Target, a PUB domain-containing protein from Ditylum brightwellii: MAALSKALQILSFTTTTNTNNKAGINMLYLYLRNLSNHPTVPRYRKIYTNNATYSKNVVLLDGGKELLKSVGFEEFASVLEWNDGEDDDGEEGGENRLALVKDAVAALELLKYGKKKD

Starting design, a 78-residue minibinder: SKLEASIDRQIEANKDNPANLADVVMGAQLQLEEIKDELFEAKDKDSPASLALMRTAAILRKMIPKAPRALDRAMAKQ

The predicted pose of the binder on its target:
């Protein structure tokens, strides 16, 4: 989808121009991998955006929050909450947000590891 | 170890604060992920630096399950 692809393009460009973004990429990967592996576990559906680790590593990473939103996280006050689309049933419901999460994890793995084995 | 004691203190000090416990969980997981990357890239896996990283990773693997359990309890209390 366009939103996910656009966020990944921004992240890919950012990582080629600034090596200081490794911690932010790792955090996005961990958030999404945890959610992908445990999609019904409430602690993995919530990201506290005012905590120190998020503020230090994700806020400054261009494309970081956009990636999270592109797979279903919605911003409220000081949290991002992931919804599987359950409350929007009918015309615009039914999008498989978990599939978007899994696609993002795969893309992040390529970004993190695509050149490491070489 | 000092790392174990530090994580235990952070968990206890924040046992009623889900946002801070989530930060402890993510910080520990991030540290472990960075160690795994460094060990994968290390040329000499038997160096003193690599062995120290392996010991830190073992501590983090032991402690990481404790923080999510505390987080679940804090979230349940609301």
């Amino acid at each position: 989808m366009a939103a996910l692809s656009k966020a990944l393009q921004i992240l890919s460009f950012t990582t080629t121009t600034n090596t200081n973004n490794k911690a932010g990429i790792n955090m996005l990967y961990l958030y999404l991998r945890n959610l992908s592996n445990h999609p019904t576990v409430p602690r993995y559906r919530k990201i506290y955006t005012n905590n120190a680790t998020y503020s230090k590593n994700v806020v400054l990473l261009d494309g970081g929050k956009e990636l999270l939103k592109s797979v279903g996280f919605e911003e409220f006050a000081s949290v991002l909450e992931w919804n599987d689309g359950e409350d929007d049933d009918g015309e615009e419901g039914g999008e498989n947000r978990l599939a978007l999460v899994k696609d993002a994890v795969a893309a992040l793995e390529l970004l993190k590891y695509g050149k490491k084995k070489d | 170890s000092k790392l174990e004691a530090s994580i235990d203190r952070q968990i206890e000090a924040n046992k009623d604060n889900p946002a801070n416990l989530a930060d402890v969980v993510m910080g520990a997981q991030l540290q472990l992920e960075e160690i795994k990357d460094e060990l994968f890239e290390a040329k000499d896996k038997d160096s003193p630096a690599s062995l120290a990283l392996m010991r830190t990773a073992a501590i983090l693997r032991k402690m990481i399950p404790k923080a999510p359990r505390a987080l679940d309890r804090a979230m349940a209390k609301q």

The site is largely helical. Along one stretch of the target, Ala23, Met27, Leu30 and Tyr31 form a nonpolar patch bordered by Asn26 and Asn34, with Lys22, Arg33, Lys112 and Lys116 supplying positive charge nearby. The binder lays its second helix across this surface and on to the target's Tyr48, Asn51 and Thr53, while its third helix meets the target's Pro42 and Arg43. All structures and outcomes described here are computed, and none has been measured.

The first candidate carries D37Y, and predicted affinity is essentially unchanged. In the parent, the best design so far, Asp37 of the second helix forms a salt bridge with the target's Lys112. Tyrosine gives that up and packs against the target's Tyr113, while the binder's Glu33 and Phe40 pick up contacts with the target's Leu30 and Tyr113, respectively. The new packing may offset the lost charge pair.

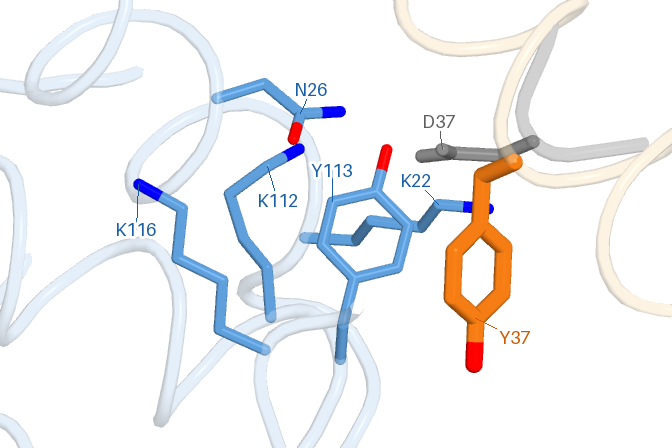
D37Y near the target's Lys112 and Tyr113, with the old side chain in gray, the new one in orange and target residues in blue. The close-ups each come from a single predicted structure, whose polar contacts are dashed; some don't hold up in repeat predictions, and the text doesn't count them.

With E34H, predicted affinity holds level. The binder's Glu34 only grazes the target's Ala23 and Asn26. Histidine settles against Ala23, and the binder's Phe40 reaches the target's Tyr113, but these additions seem too peripheral to matter.

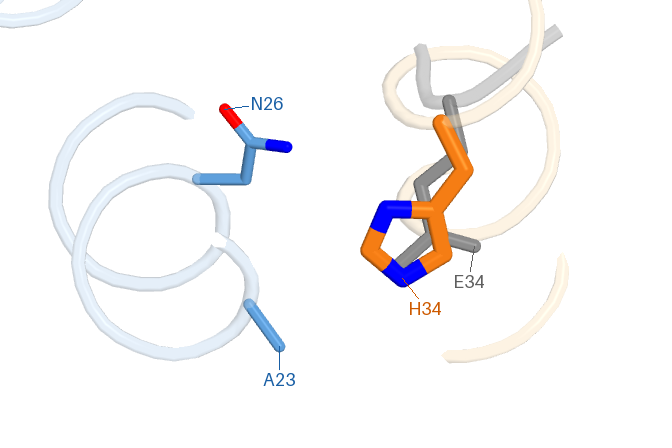
E34H beside the target's Ala23 and Asn26.

E41Q leaves predicted affinity about where it was. Glu41, farther along the binder's second helix, pairs with the target's Lys116, whereas the neutral glutamine finds no lasting partner. A salt bridge exposed to water often contributes little, which may be the case here.

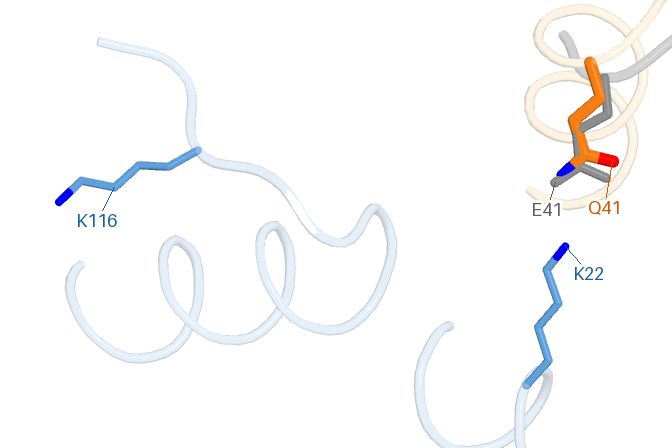
E41Q with the target's Lys22 and Lys116.

Trying E41V at the same position also makes no real difference to predicted affinity. Valine loses the bridge to the target's Lys116 and forms nothing in its place, suggesting that neither charge nor polarity is needed here.

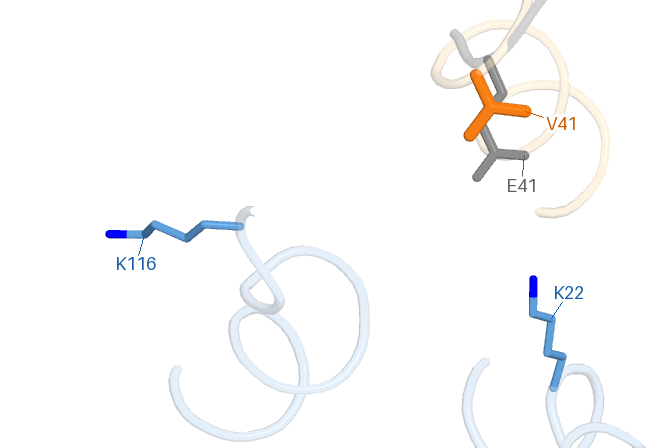
E41V with the target's Lys22 and Lys116.

When D23L and E34A are combined, predicted affinity falls sharply. The candidate has no reliable modelled placement on the target, so only the old contacts can guide an explanation. The binder's Asp23 rests against the target's Asn51 and hydrogen-bonds to both the side chain and backbone of Thr53, which a leucine side chain cannot do. Since Glu34 hardly meets the target, D23L is the likelier cause, though the pair does not isolate it.

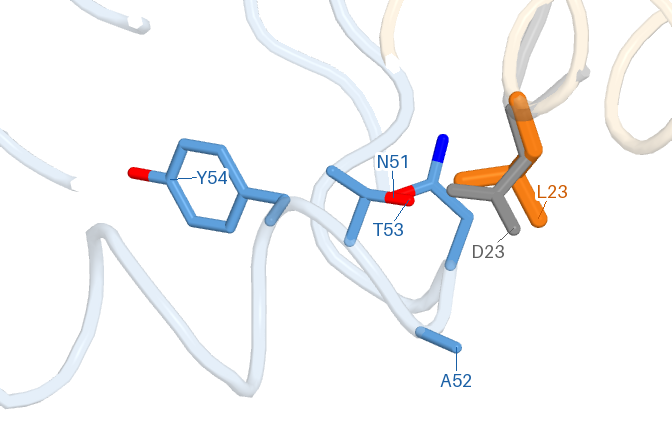
D23L, laid onto the parent's pose, near the target's Asn51, Ala52 and Thr53.

The pair D37E and F40A produces no appreciable shift in predicted affinity. The longer acid at 37 keeps the salt bridge to the target's Lys112, adds one to Lys22 and hydrogen-bonds to Asn26. Alanine removes the faint contact between the binder's Phe40 and the target's Lys116. The effects may cancel, or both may be small, and the starting design remains the parent.

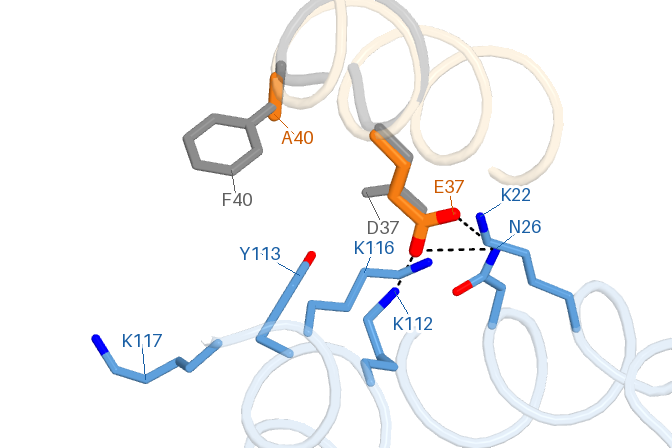
D37E and F40A among the target's Lys22, Asn26, Lys112 and Lys116.

P68I follows, and predicted affinity rises steeply. Position 68, in the binder's third helix, packs against the target's Arg43 both before and after the edit, so the contacts alone do not explain the gain. Proline lacks a backbone amide hydrogen and restricts helical geometry, and replacing it may let this helix sit better against the arginine. This candidate becomes the parent.

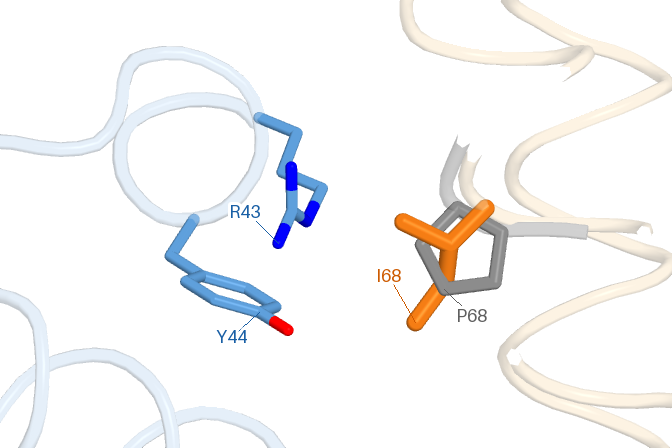
P68I beside the target's Arg43 and Tyr44.

On this new parent, L30I with E41A makes predicted affinity fall a long way. The binder's Leu30 touches the target's Ala23, Asn26, Met27 and Leu30, but isoleucine retains only Met27 and Leu30. The binder's Asp23 also loses its bond to the target's Thr53 backbone, and Glu33 comes away from the target's Asn26 and Tyr29. Glu41 here merely brushes the target's Lys22 and tolerated earlier edits, so suspicion rests on isoleucine, whose branch near the backbone may unseat the helix.

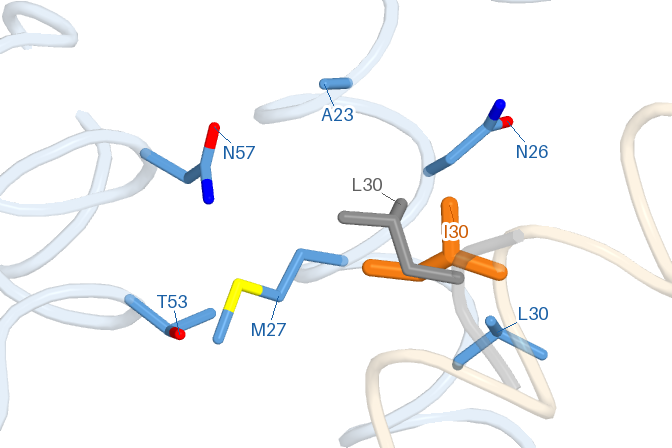
L30I facing the target's Ala23, Asn26, Met27 and Leu30.

Predicted affinity also falls heavily when K2P is paired with I68P. Position 2, in the binder's first helix, makes no stable target contact as either residue. The restored Pro68 still lies against the target's Arg43, but the backbone of the binder's Ala19 loses a hydrogen bond to the target's Asn51. The result agrees with proline being unfavorable at 68, although the other new proline may contribute.

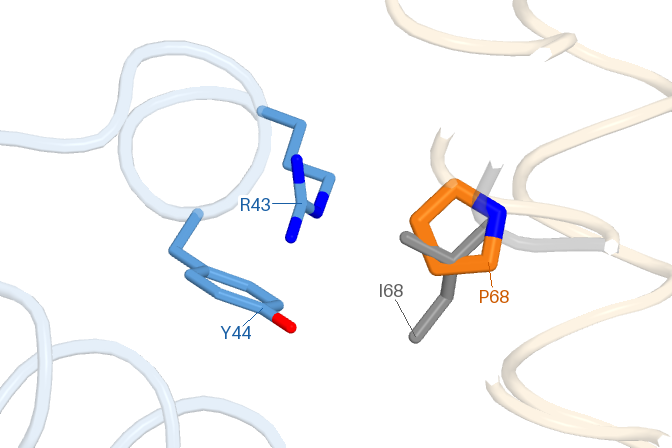
I68P beside the target's Arg43 and Tyr44.

With M26Y and Q29M together, predicted affinity rises. The binder's Met26 lies on the target's Met27, Leu30 and Tyr31. Tyrosine keeps these contacts, extends to Thr53 and hydrogen-bonds to Asn34. That asparagine was the partner of the binder's Gln29, whose replacement, methionine, packs on the target's Leu30. The pair thus appears to cover more nonpolar surface while keeping Asn34 satisfied. Neither edit can be credited alone, and both pass into the new parent.

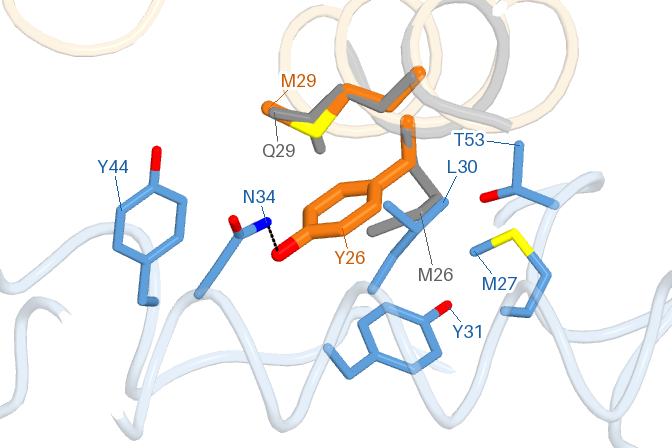
M26Y and Q29M around the target's Met27, Leu30, Tyr31, Asn34 and Thr53.

The next candidate joins E33F to D72N, and predicted affinity falls markedly. The binder's Glu33 packs on the target's Asn26 and Tyr29, forms salt bridges with Arg33 and Lys112, and hydrogen-bonds to Tyr113. Phenylalanine offers only packing, against the target's Asn26, Tyr29 and Leu30. In the third helix, Asn72 reduces a salt bridge with the target's Arg43 to a hydrogen bond. The binder's Asp37 also loses its bond to the target's Asn26. Removing acids that face basic residues is a plausible cause, with each edit's share unknown.

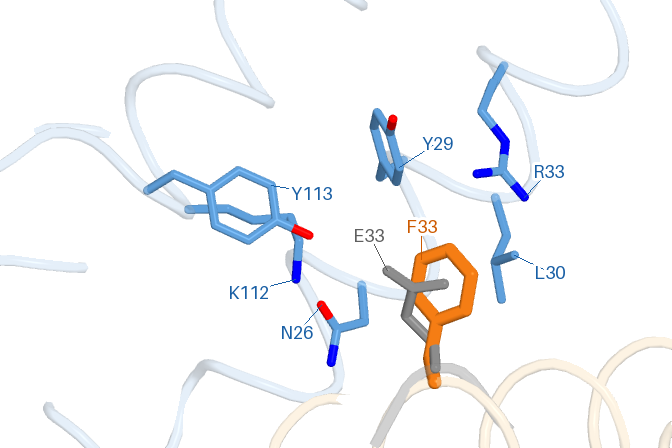
E33F among the target's Asn26, Tyr29, Arg33, Lys112 and Tyr113.

L71K alone brings a large fall in predicted affinity. The binder's Leu71 packs on the target's Arg43, while lysine scarcely reaches Arg43 or Tyr48. A helical turn away, the binder's Met75 loses its hold on the target's Pro42 and Arg43, and small packing gains along the second helix do not compensate. A positive charge beside the arginine probably pushes the third helix away.

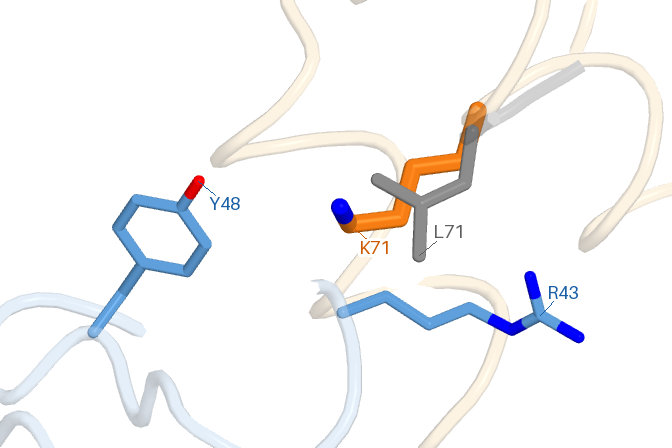
L71K near the target's Arg43 and Tyr48.

For E33Q with D72P, predicted affinity falls far below the parent's, and no dependable pose emerges. Glutamine has roughly the shape of the binder's Glu33 but cannot form its salt bridges to the target's Arg33 and Lys112. Proline removes the acid that pairs with the target's Arg43 and may distort the third helix. Either edit could be responsible.

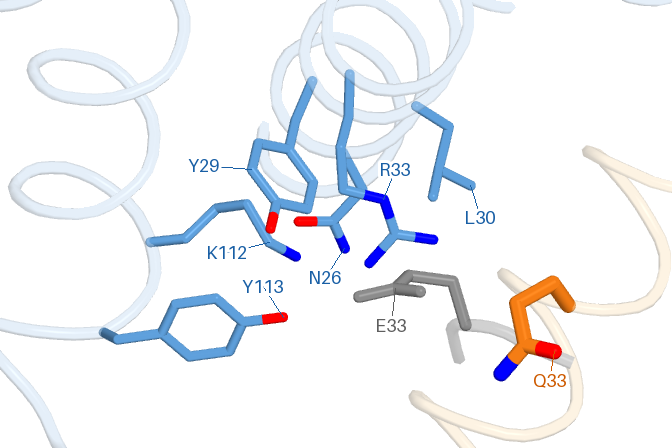
E33Q with the target's Tyr29, Arg33, Lys112 and Tyr113.

Under L30R, predicted affinity falls substantially. Arginine keeps the leucine's contact with the target's Met27 and adds packing and a hydrogen bond to Asn57, and new contacts appear at the binder's Asp37 and Met75. However, the binder's Tyr26 loses the target's Asn34 and Thr53, and Asp23 loses its bond to the target's Ala52 backbone. Like isoleucine before it, arginine seems to fit this nonpolar patch poorly enough to disturb its neighbors.

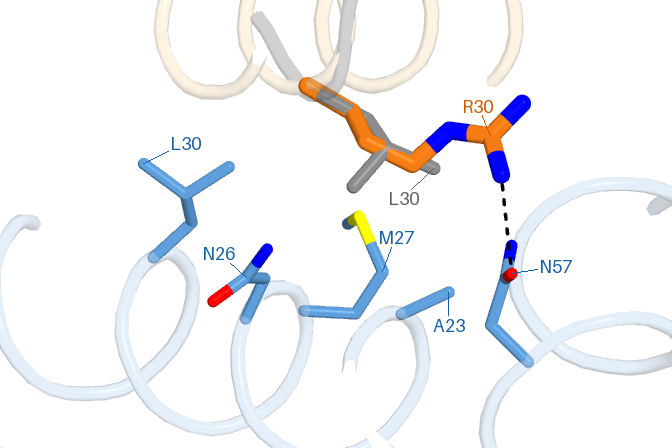
L30R near the target's Met27, Leu30 and Asn57.

Predicted affinity stays about the same with I68Q. Glutamine packs on the target's Arg43, as isoleucine does, and adds a hydrogen bond to Tyr44. That a polar residue serves equally well suggests the earlier gain owed more to removing proline than to adding hydrophobic surface. The parent keeps Ile68.

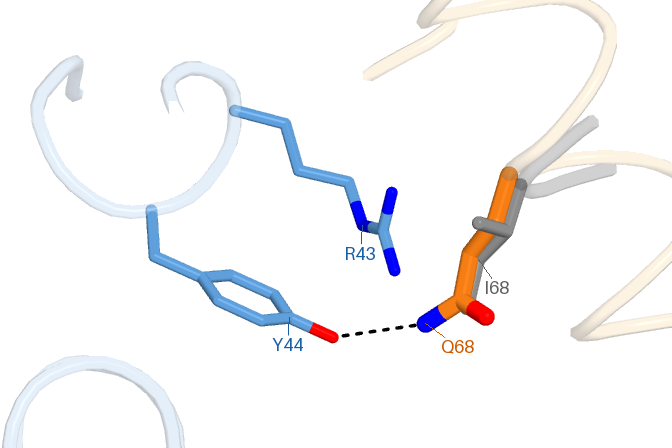
I68Q beside the target's Arg43 and Tyr44.

Combining Y26L and E33L makes predicted affinity fall drastically, leaving no trustworthy model of the complex. Leucine at 26 lacks the reach and the hydroxyl with which tyrosine engages the target's Thr53 and Asn34. At 33 it cannot pair with the target's Arg33 and Lys112 or hydrogen-bond to Tyr113. Both edits remove polar interactions, and their costs cannot be separated.

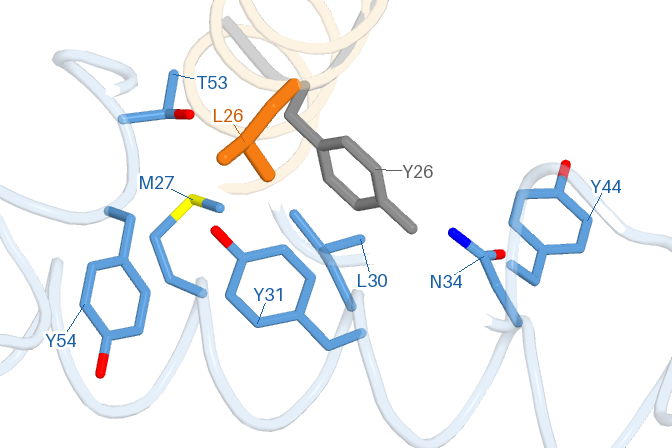
Y26L, laid onto the parent's pose, near the target's Met27, Leu30, Tyr31, Asn34 and Thr53.

With the single edit D23T, predicted affinity falls sharply. The binder's Asp23 hydrogen-bonds to the target's backbone at Ala52 and Thr53 and to the Thr53 side chain. Threonine instead bonds to Asn51 and, through its own backbone, to Thr53, while the binder's Tyr26 slips off Thr53. Polarity alone appears insufficient: a carboxylate can accept several hydrogen bonds at once in a way that neither threonine nor leucine reproduces.

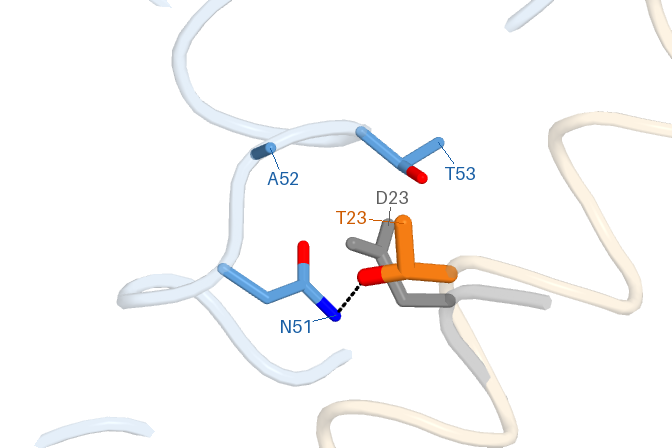
D23T with the target's Asn51, Ala52 and Thr53.

Predicted affinity falls when L30P is paired with K36Q. Proline touches the target's Met27 and Leu30, but the binder's Glu33 loses its packing on the target's Asn26 and Tyr29 and its salt bridge to Lys112. Glutamine at 36 removes a positive charge close to the target's Arg33, which should if anything help. Proline straining the second helix is therefore the more plausible cause, though it is not tested alone.

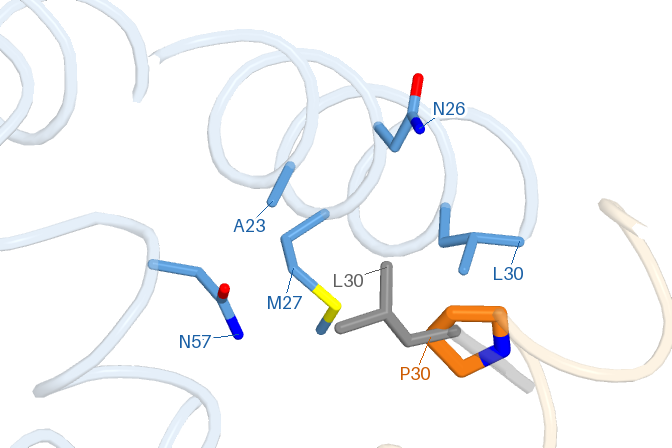
L30P facing the target's Ala23, Asn26, Met27 and Leu30.

I68L leaves predicted affinity effectively unchanged. Leucine packs on the target's Arg43 just as isoleucine does, further evidence that this binder position accepts several side chains once proline is gone.

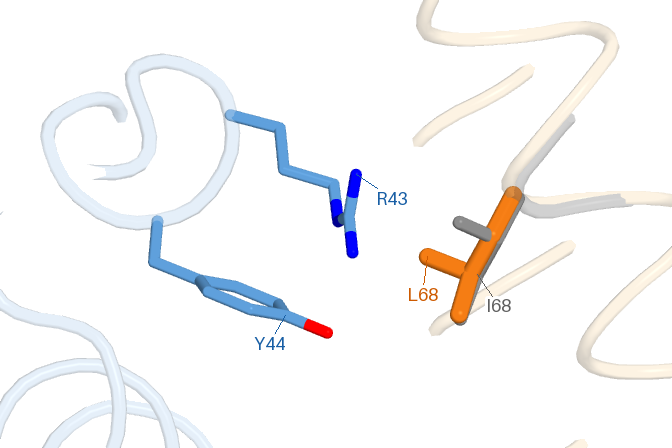
I68L beside the target's Arg43 and Tyr44.

The best design overall carries P68I, M26Y and Q29M. Its modelled interface is confident, and its predicted affinity is far above that of the starting design.

Final design: SKLEASIDRQIEANKDNPANLADVVYGAMLQLEEIKDELFEAKDKDSPASLALMRTAAILRKMIPKAIRALDRAMAKQ

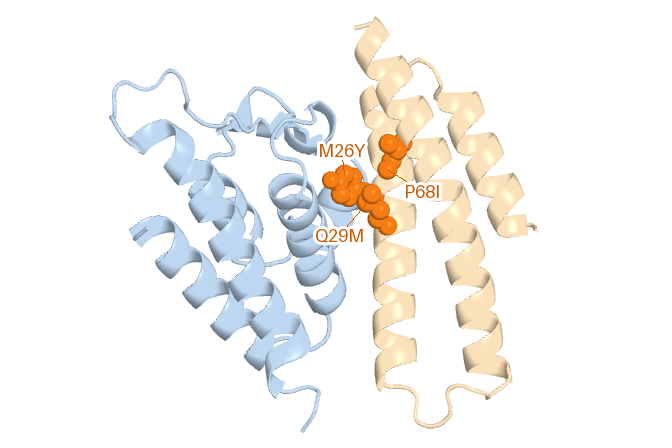
The whole final complex, with the target in pale blue, the binder in pale orange and the side chains that differ from the start as orange spheres.

Against this target, the predictions favor a second helix that combines nonpolar packing with well-placed acids. Aspartate at binder position 23 anchors it to the target's Ala52 and Thr53, beside the small Ala19 and Ala22 that lie on the target's Tyr48. Tyrosine at 26 and methionine at 29, favored as a pair, join leucine at 30 over the target's Met27, Leu30 and Tyr31. Glutamate at 33 complements the target's Arg33, Lys112 and Tyr113, although it is only ever changed alongside another edit. Binder positions 34, 37, 40 and 41 appear more forgiving, and extra contacts there bring no predicted gain.

On the third helix, the predictions favor a close fit around the target's Arg43: isoleucine, leucine or glutamine at 68, leucine at 71, and methionine at 75, which also reaches the target's Pro42. An acid at 72 is probably worth keeping, though that evidence too comes from paired edits. The changes to avoid are proline in these contacting stretches of helix, positive charge at 30 or 71, and replacement of Asp23 or Leu30, even by residues of similar size.